# Substitutions in a minibinder against bacterial single-stranded DNA-binding protein

The target was a bacterial single-stranded DNA-binding protein.

Target sequence: MPEQNYVLIAGRLTRDPELRFTQKGLPVCSFDVAVNRRYKDQATGEWKDDTTYVPVTVWGPMGEKCKERVKKGSPVHVEGRLSSSDYVDKTGQKRKVIRLVAKRVQFLAVATPGETSGAPETAETEAATDKASDSSGIEEVPF

Starting binder sequence: SSPAEQAAYFARARQLEREMGAMDDVMERMEARLNRGARRGRFDARLFRMHRRLRRRFDALFDELMRVMDQA

In silico complex, binder last:
Amino acid sequence: MPEQNYVLIAGRLTRDPELRFTQKGLPVCSFDVAVNRRYKDQATGEWKDDTTYVPVTVWGPMGEKCKERVKKGSPVHVEGRLSSSDYVDKTGQKRKVIRLVAKRVQFLAVATPGETSGAPETAETEAATDKASDSSGIEEVPF
Amino acid sequence: SSPAEQAAYFARARQLEREMGAMDDVMERMEARLNRGARRGRFDARLFRMHRRLRRRFDALFDELMRVMDQA
Repeated sequence: MPEQNYVLIAGRLTRDPELRFTQKGLPVCSFDVAVNRRYKDQATGEWKDDTTYVPVTVWGPMGEKCKERVKKGSPVHVEGRLSSSDYVDKTGQKRKVIRLVAKRVQFLAVATPGETSGAPETAETEAATDKASDSSGIEEVPF
Repeated sequence: SSPAEQAAYFARARQLEREMGAMDDVMERMEARLNRGARRGRFDARLFRMHRRLRRRFDALFDELMRVMDQA
């Protein structure tokens, strides 16, 4: 059986992210992403919206980064895998929750009128950096 | 598992999370450079290969982190 579990979504946070720490001190950031699509209703011919809400969990320094960079309404792209957990609800019933455990979160820019991303860096600067580097330096990313 | 084994799993998870965070920051910068080049009609093949190699390592660390988190 193929071991495939990979999810890509883009949407906006429905509320501010919540940063918590486990008992062992591992950071975990949680937020929900509203994923919208538009479709044409076959019965009426009108365009309608369909929104899916995805709970997202982001571990470690990437989670801390999310807490610093996003808020309610922030647009994000999230890639990761689905994970299920069990919990016992208020009535004593066992429930299952599905969440997206993020592998990466990319922060989408919201263009404001009259504001642009900073001046573009020159291609020569990037080429010079490329000339100076080889694969060995990146393989030893600090930890 | 024993308290010593749990402490080792916790230490490994923290190490993986730190390494992945640093790699994510590097990949973000590489992607920004690749995207700027593409808008100008340029393709930096060396930067692309470096990013692809780093991404493969990152993906492997994520898989290990998930396994470690299951044991902690």

Every structure and outcome described here was predicted by computation, and none was measured.

## Candidate 1: Leu61 to Arg

The first substitution changed Leu61, in the binder's second helix, to Arg. The leucine had no stable contact with the target. The change was predicted to be tolerated, and the starting design remained the parent, the best design so far. Arg61 found no partner either, which probably explains why adding a charge mattered so little.

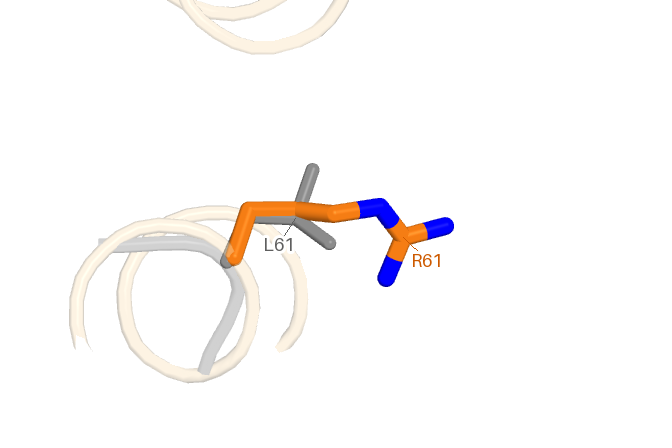
Leu61 to Arg, with the old side chain in gray and the new one in orange; target residues, blue when shown, are too distant to appear. These views use one predicted model apiece and draw its polar contacts as dashes; a bond that most other predictions lack is treated as absent in the text.

## Candidate 2: Asp25 to Glu

Asp25, in the binder's first helix, formed a salt bridge with target Lys65 and was lengthened to Glu. Predicted binding was much weaker. The binder shifted, bringing its Phe10 against target Gly25, while Glu25 held no lasting contact. Since the charge was unchanged, the extra length was the likely problem.

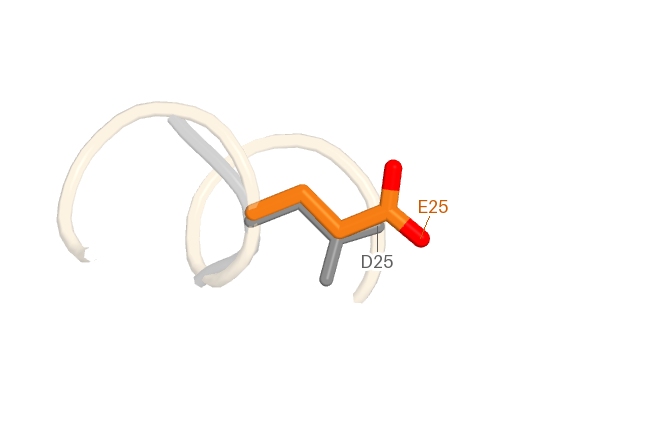
Asp25 to Glu, with no target residue near enough to draw.

## Candidate 3: Glu31 to Gln

Glu31 in the first helix, which made a salt bridge with target Arg104 and a hydrogen bond to target Gln106, became Gln. The predicted effect was strongly negative. The binder could not be placed reliably, so its new contacts were unknown. Gln keeps the shape of Glu without its charge, suggesting that the attraction to Arg104 mattered.

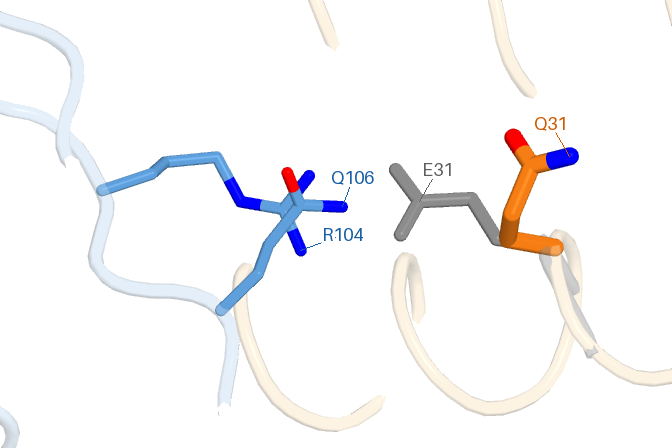
Glu31 to Gln, overlaid on the parent's pose beside target Arg104 and Gln106.

## Candidate 4: Glu28 to Leu

Binder Glu28, one turn earlier, formed salt bridges with target Lys65 and Arg69. Replacing it with Leu was predicted to be severely damaging, and no dependable model of the complex emerged. A hydrocarbon side chain cannot pair with either positive charge, so the substitution probably removed two links at once.

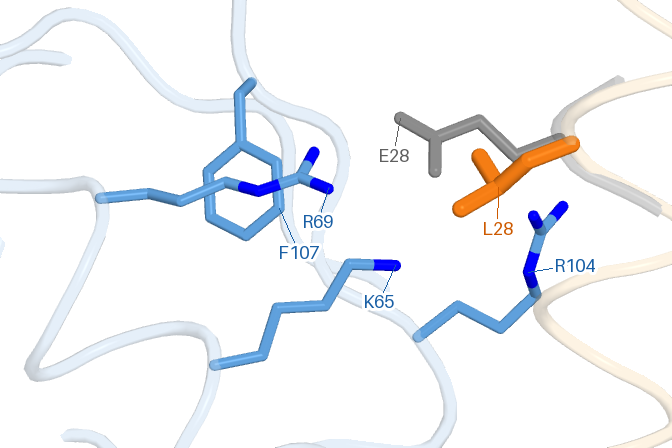
Glu28 to Leu, overlaid on the parent's pose with target Lys65, Arg69, Arg104 and Phe107.

## Candidate 5: Arg40 to Tyr

Arg40, late in the binder's first helix and without a regular target partner, was changed to Tyr. The candidate came out level in the prediction and was not kept. Tyr40 also made no lasting contact, a plausible reason for the tie. As the binder shifted, its Asp59 stopped packing against target Lys103 and approached the like-charged target Glu79.

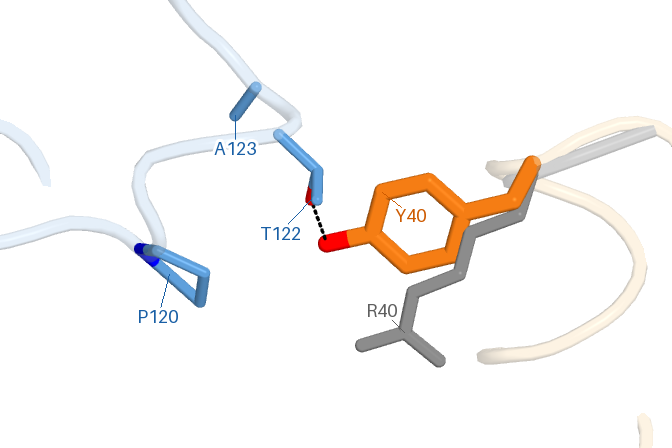
Arg40 to Tyr, with target Pro120, Thr122 and Ala123.

## Candidate 6: Phe62 to Gln

In the second helix, binder Phe62 nestled against target Arg81, Val101, Ala102 and Lys103. Substituting Gln was expected to hurt badly, and the binder's placement became uncertain. Together with Val and Ala, the carbon stems of Arg and Lys can form a nonpolar bed, which probably suited an aromatic ring far better than a polar amide.

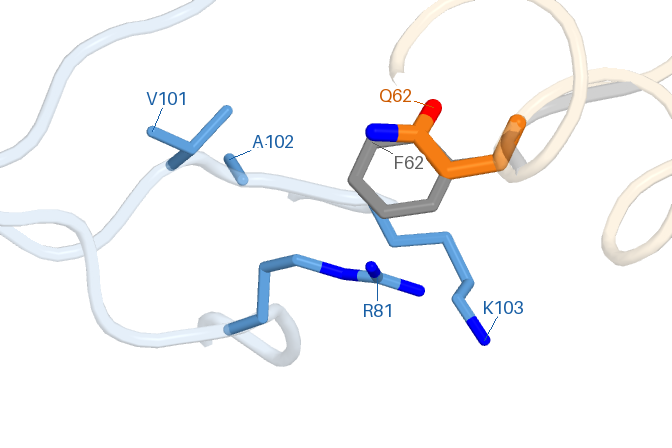
Phe62 to Gln, overlaid on the parent's pose with target Arg81, Val101, Ala102 and Lys103.

## Candidate 7: Met69 to Glu

Binder Met69, near the end of the second helix, rested on target Trp59 and was changed to Glu. This candidate came out behind in the prediction. Glu69 lost that contact, presumably because a carboxylate covers an aromatic surface poorly. Elsewhere, binder Phe10 left target Leu26, and binder Arg14 moved its hydrogen bond from the backbone of target Gly25 to that of Lys24.

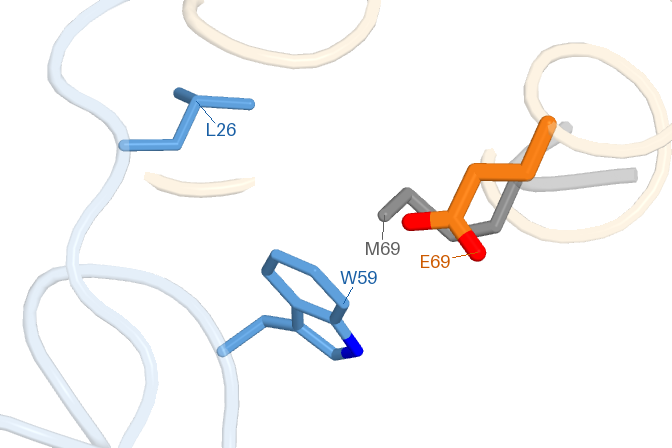
Met69 to Glu, with target Leu26 and Trp59.

## Candidate 8: Phe58 to Gln

Gln replaced Phe58, a second-helix residue that lay against target Met62, Lys103 and Arg104. Predicted binding was far weaker. The binder adopted a different pose, in which Gln58 touched and hydrogen-bonded to Lys103 alone. That polar link apparently could not make up for the ring's broad packing.

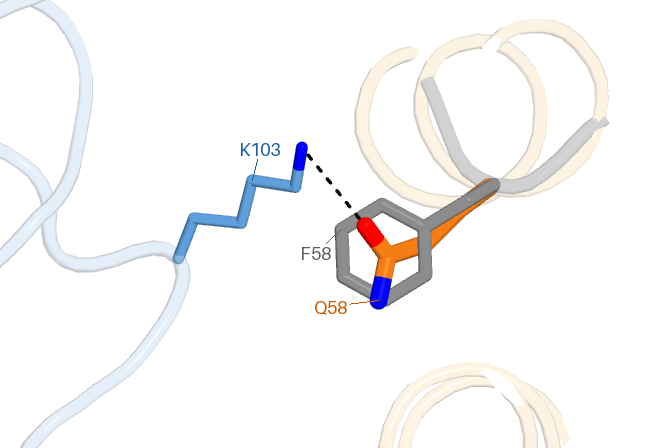
Phe58 to Gln, with target Lys103.

## Candidate 9: Leu54 to Val

Leu54, in the binder's second helix, had no persistent target contact and was shortened to Val. The predicted effect was neutral, leaving the parent in place. Val54 likewise stayed clear of the target, so side-chain size here seemed to matter little.

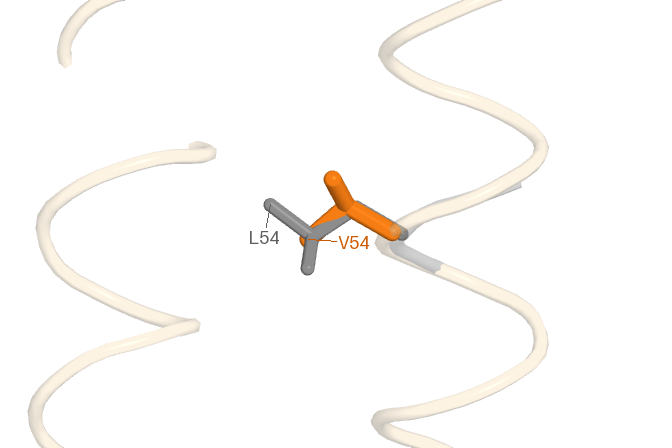
Leu54 to Val, with no target residue within drawing range.

## Candidate 10: Met50 to Leu

Binder Met50, another second-helix residue lacking a consistent target partner, became Leu. The substitution was expected neither to help nor to hurt and was set aside. Leu50 gained no contact, and exchanging one nonpolar side chain for another probably changed little that the target could sense.

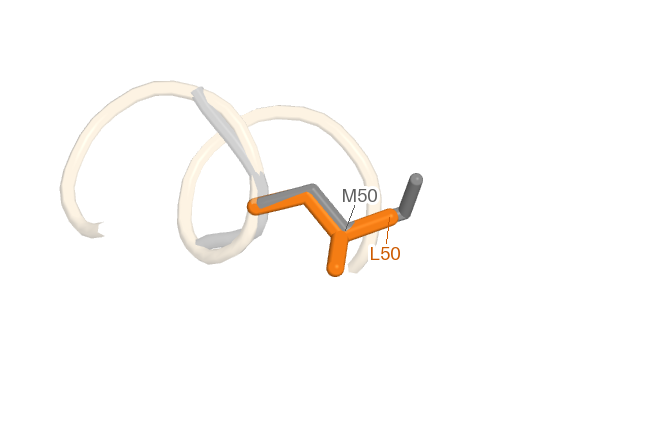
Met50 to Leu, with no target residue close enough to show.

## Candidate 11: Met50 to Lys

The same unengaged Met50 was next changed to Lys, adding a positive charge to the binder. Predicted binding was about the same, and the parent stood. Lys50 formed no durable interaction, a reminder that a charge is unlikely to help unless it settles beside a partner.

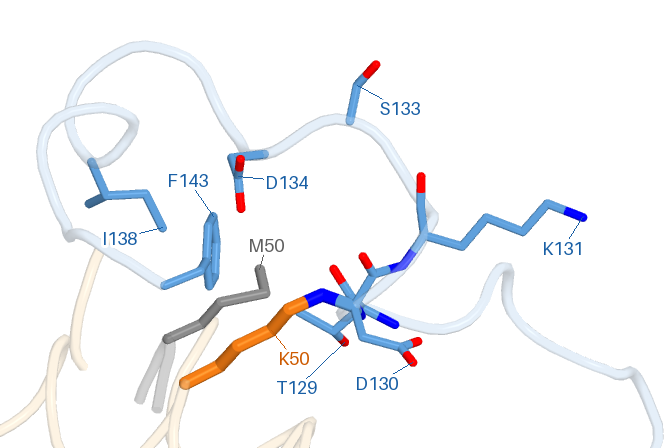
Met50 to Lys, with target residues including Asp130, Asp134, Ile138 and Phe143.

## Candidate 12: Asp25 to Tyr

Binder Asp25, the first-helix salt-bridge partner of target Lys65, was replaced with Tyr. The candidate came out far behind in the prediction, with no trustworthy pose from which to read contacts. Taken with the Glu result, this suggested that the position coped poorly with side chains larger than Asp.

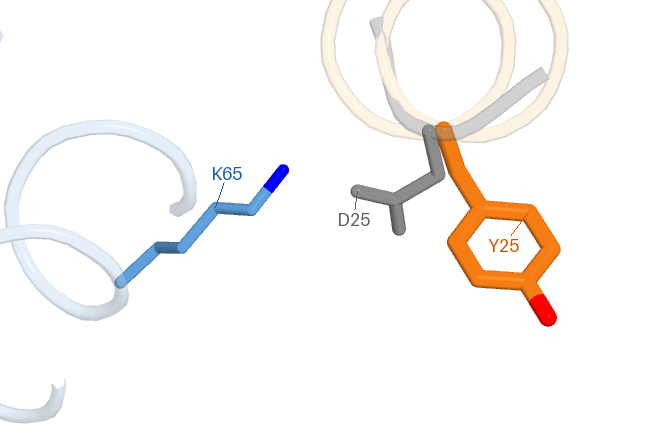
Asp25 to Tyr, overlaid on the parent's pose beside target Lys65.

## Candidate 13: Ala72 to Leu

Ala72, the binder's last residue, lay just beyond the second helix without a stable target contact. Changing it to Leu was predicted to be advantageous, and this candidate became the parent. Leu72 leaned against target Lys24, while binder Arg14 lost its hydrogen bond to the backbone of target Gly25. The longer side chain may have reached nonpolar surface on the lysine that Ala could not.

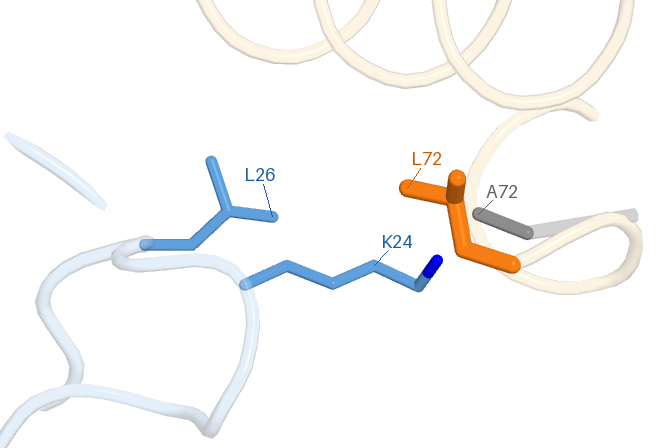
Ala72 to Leu, with target Lys24 and Leu26.

## Candidate 14: Met50 to Arg

In the new parent, Met50 of the second helix still had no regular target contact and was changed to Arg. The substitution was predicted to be tolerated but was not carried forward. Arg50 stayed unpaired, like Leu and Lys before it, consistent with a position outside the working interface.

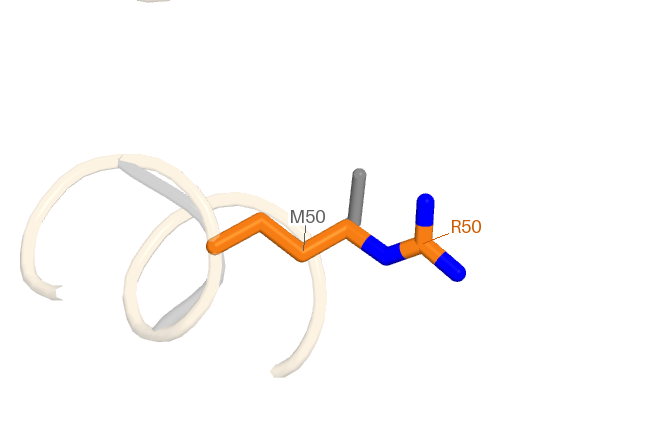
Met50 to Arg, with the target too distant to be drawn.

## Candidate 15: Arg14 to Val

Binder Arg14, in the first helix, lay against target Leu26 and was replaced with Val. The prediction put this candidate level with the parent, which was retained. Val14 only grazed Leu26, and binder Asp59 drew near the like-charged target Glu79. The arginine's packing apparently contributed little.

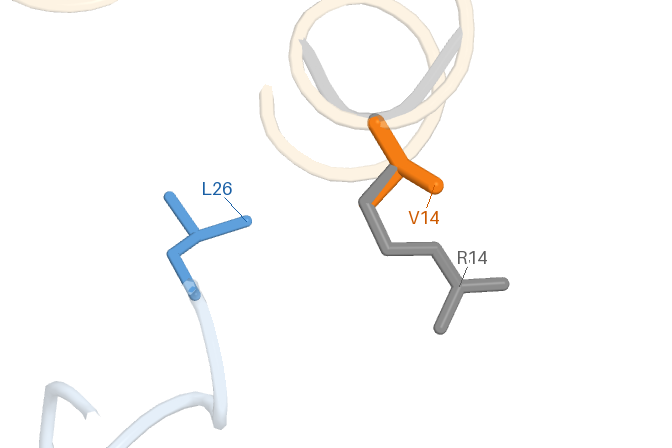
Arg14 to Val, with target Leu26.

## Candidate 16: Asp25 to Asn

Asp25 in the first helix, still salt-bridged to target Lys65, was changed to Asn. The predicted effect was positive, and Asn25 joined Leu72 in the parent. The amide held Lys65 through a hydrogen bond. Asn is about as large as Asp, whereas Glu and Tyr are larger, so a short polar side chain seemed more important than charge. Removing a charge beside binder Asp24 and Glu28 may also have eased repulsion, though the contacts alone did not explain the gain.

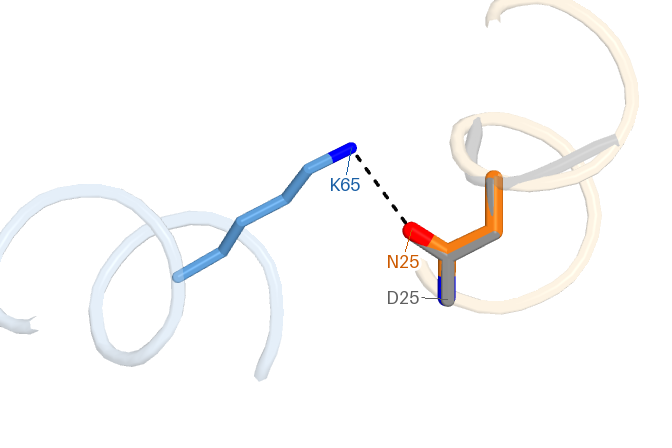
Asp25 to Asn, with target Lys65.

## Candidate 17: Glu17 to Met

Glu17, in the binder's first helix, touched only target Gly60 and was replaced with Met. Predicted binding was stronger, and the substitution was carried forward. Met17 kept that contact and also reached target Leu26 and Trp59, although binder Met69 gave up a contact it had with Leu26 in the parent. A flexible nonpolar chain probably matched this hydrophobic patch better than a carboxylate, which is costly to pull out of water.

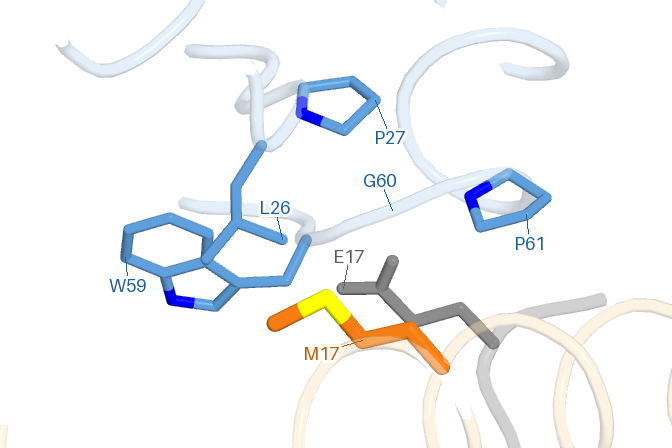
Glu17 to Met, with target Leu26, Pro27, Trp59, Gly60 and Pro61.

## Candidate 18: Arg14 to Ala

Binder Arg14, still resting on target Leu26 from the first helix, was trimmed to Ala. Predicted binding hardly changed, so Arg stayed. Ala14 merely brushed Leu26, as Val had, strengthening the inference that a long side chain was dispensable here.

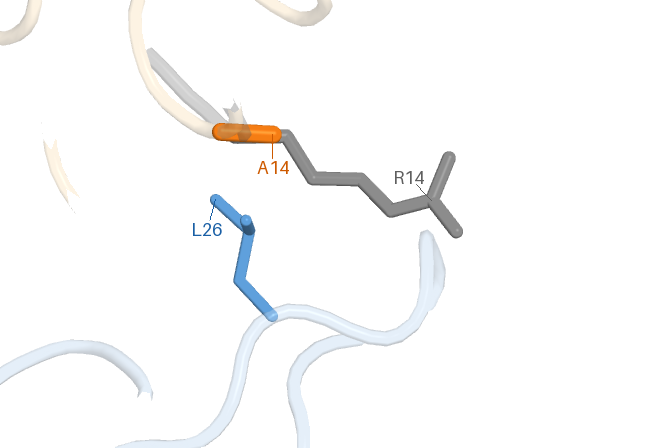
Arg14 to Ala, with target Leu26.

## Candidate 19: Met20 to Gln

Met20, in the binder's first helix, made glancing contact with target Met62 and Lys103 and was changed to Gln. The predicted effect was neutral, and the parent was kept. Gln20 packed against Met62 and hydrogen-bonded to the backbone of Lys103, but binder Phe58 lost its own contact with Met62. The gains and the loss may have cancelled.

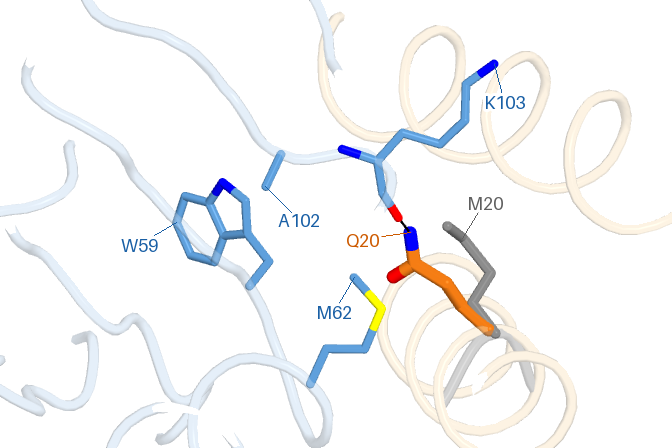
Met20 to Gln, with target Trp59, Met62, Ala102 and Lys103.

## The final design

Candidate 17 was the best overall, combining Ala72 to Leu, Asp25 to Asn and Glu17 to Met.

Final binder sequence: SSPAEQAAYFARARQLMREMGAMDNVMERMEARLNRGARRGRFDARLFRMHRRLRRRFDALFDELMRVMDQL

It came out far ahead of the starting design in the prediction, with a confidently modelled interface. In that model, binder Arg39 and Arg40 formed salt bridges with target Glu126. The contacts of binder Leu72 with target Lys24 and binder Glu31 with target Gln106 were no longer steady features, so the reason for Leu72's predicted benefit remained tentative.

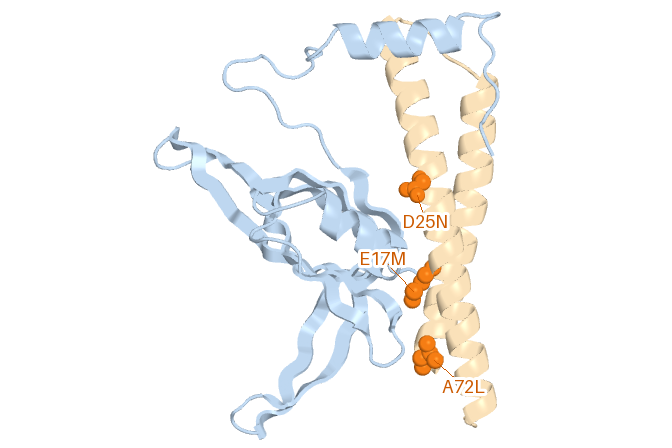
The whole final complex, with the target in pale blue, the binder in pale orange and the substituted Met17, Asn25 and Leu72 as orange spheres.

## What this target wants from a binder

The predictions favored aromatic rings at binder positions 58 and 62, covering target Met62, Arg81 and the strand from Val101 to Arg104. They also favored nonpolar side chains around target Lys24, Leu26 and Trp59, namely Met at binder positions 17 and 69 and Leu at 72.

Facing target Lys65, Arg69 and Arg104, the preferred binder residues were Glu at 28 and 31 and a short polar side chain, best of all Asn, at 25. Binder Phe10, Met27 and Met66 added packing, and Asp24, Arg55 and Asp59 added salt bridges, but none of these was varied. The substitutions tried at binder positions 14, 20, 40, 50, 54 and 61 made little predicted difference.

The changes to avoid, according to the predictions, were removing the binder's negative charge at 28 or 31, enlarging its side chain at 25, and putting polar residues in place of its nonpolar contacts at 58, 62 or 69.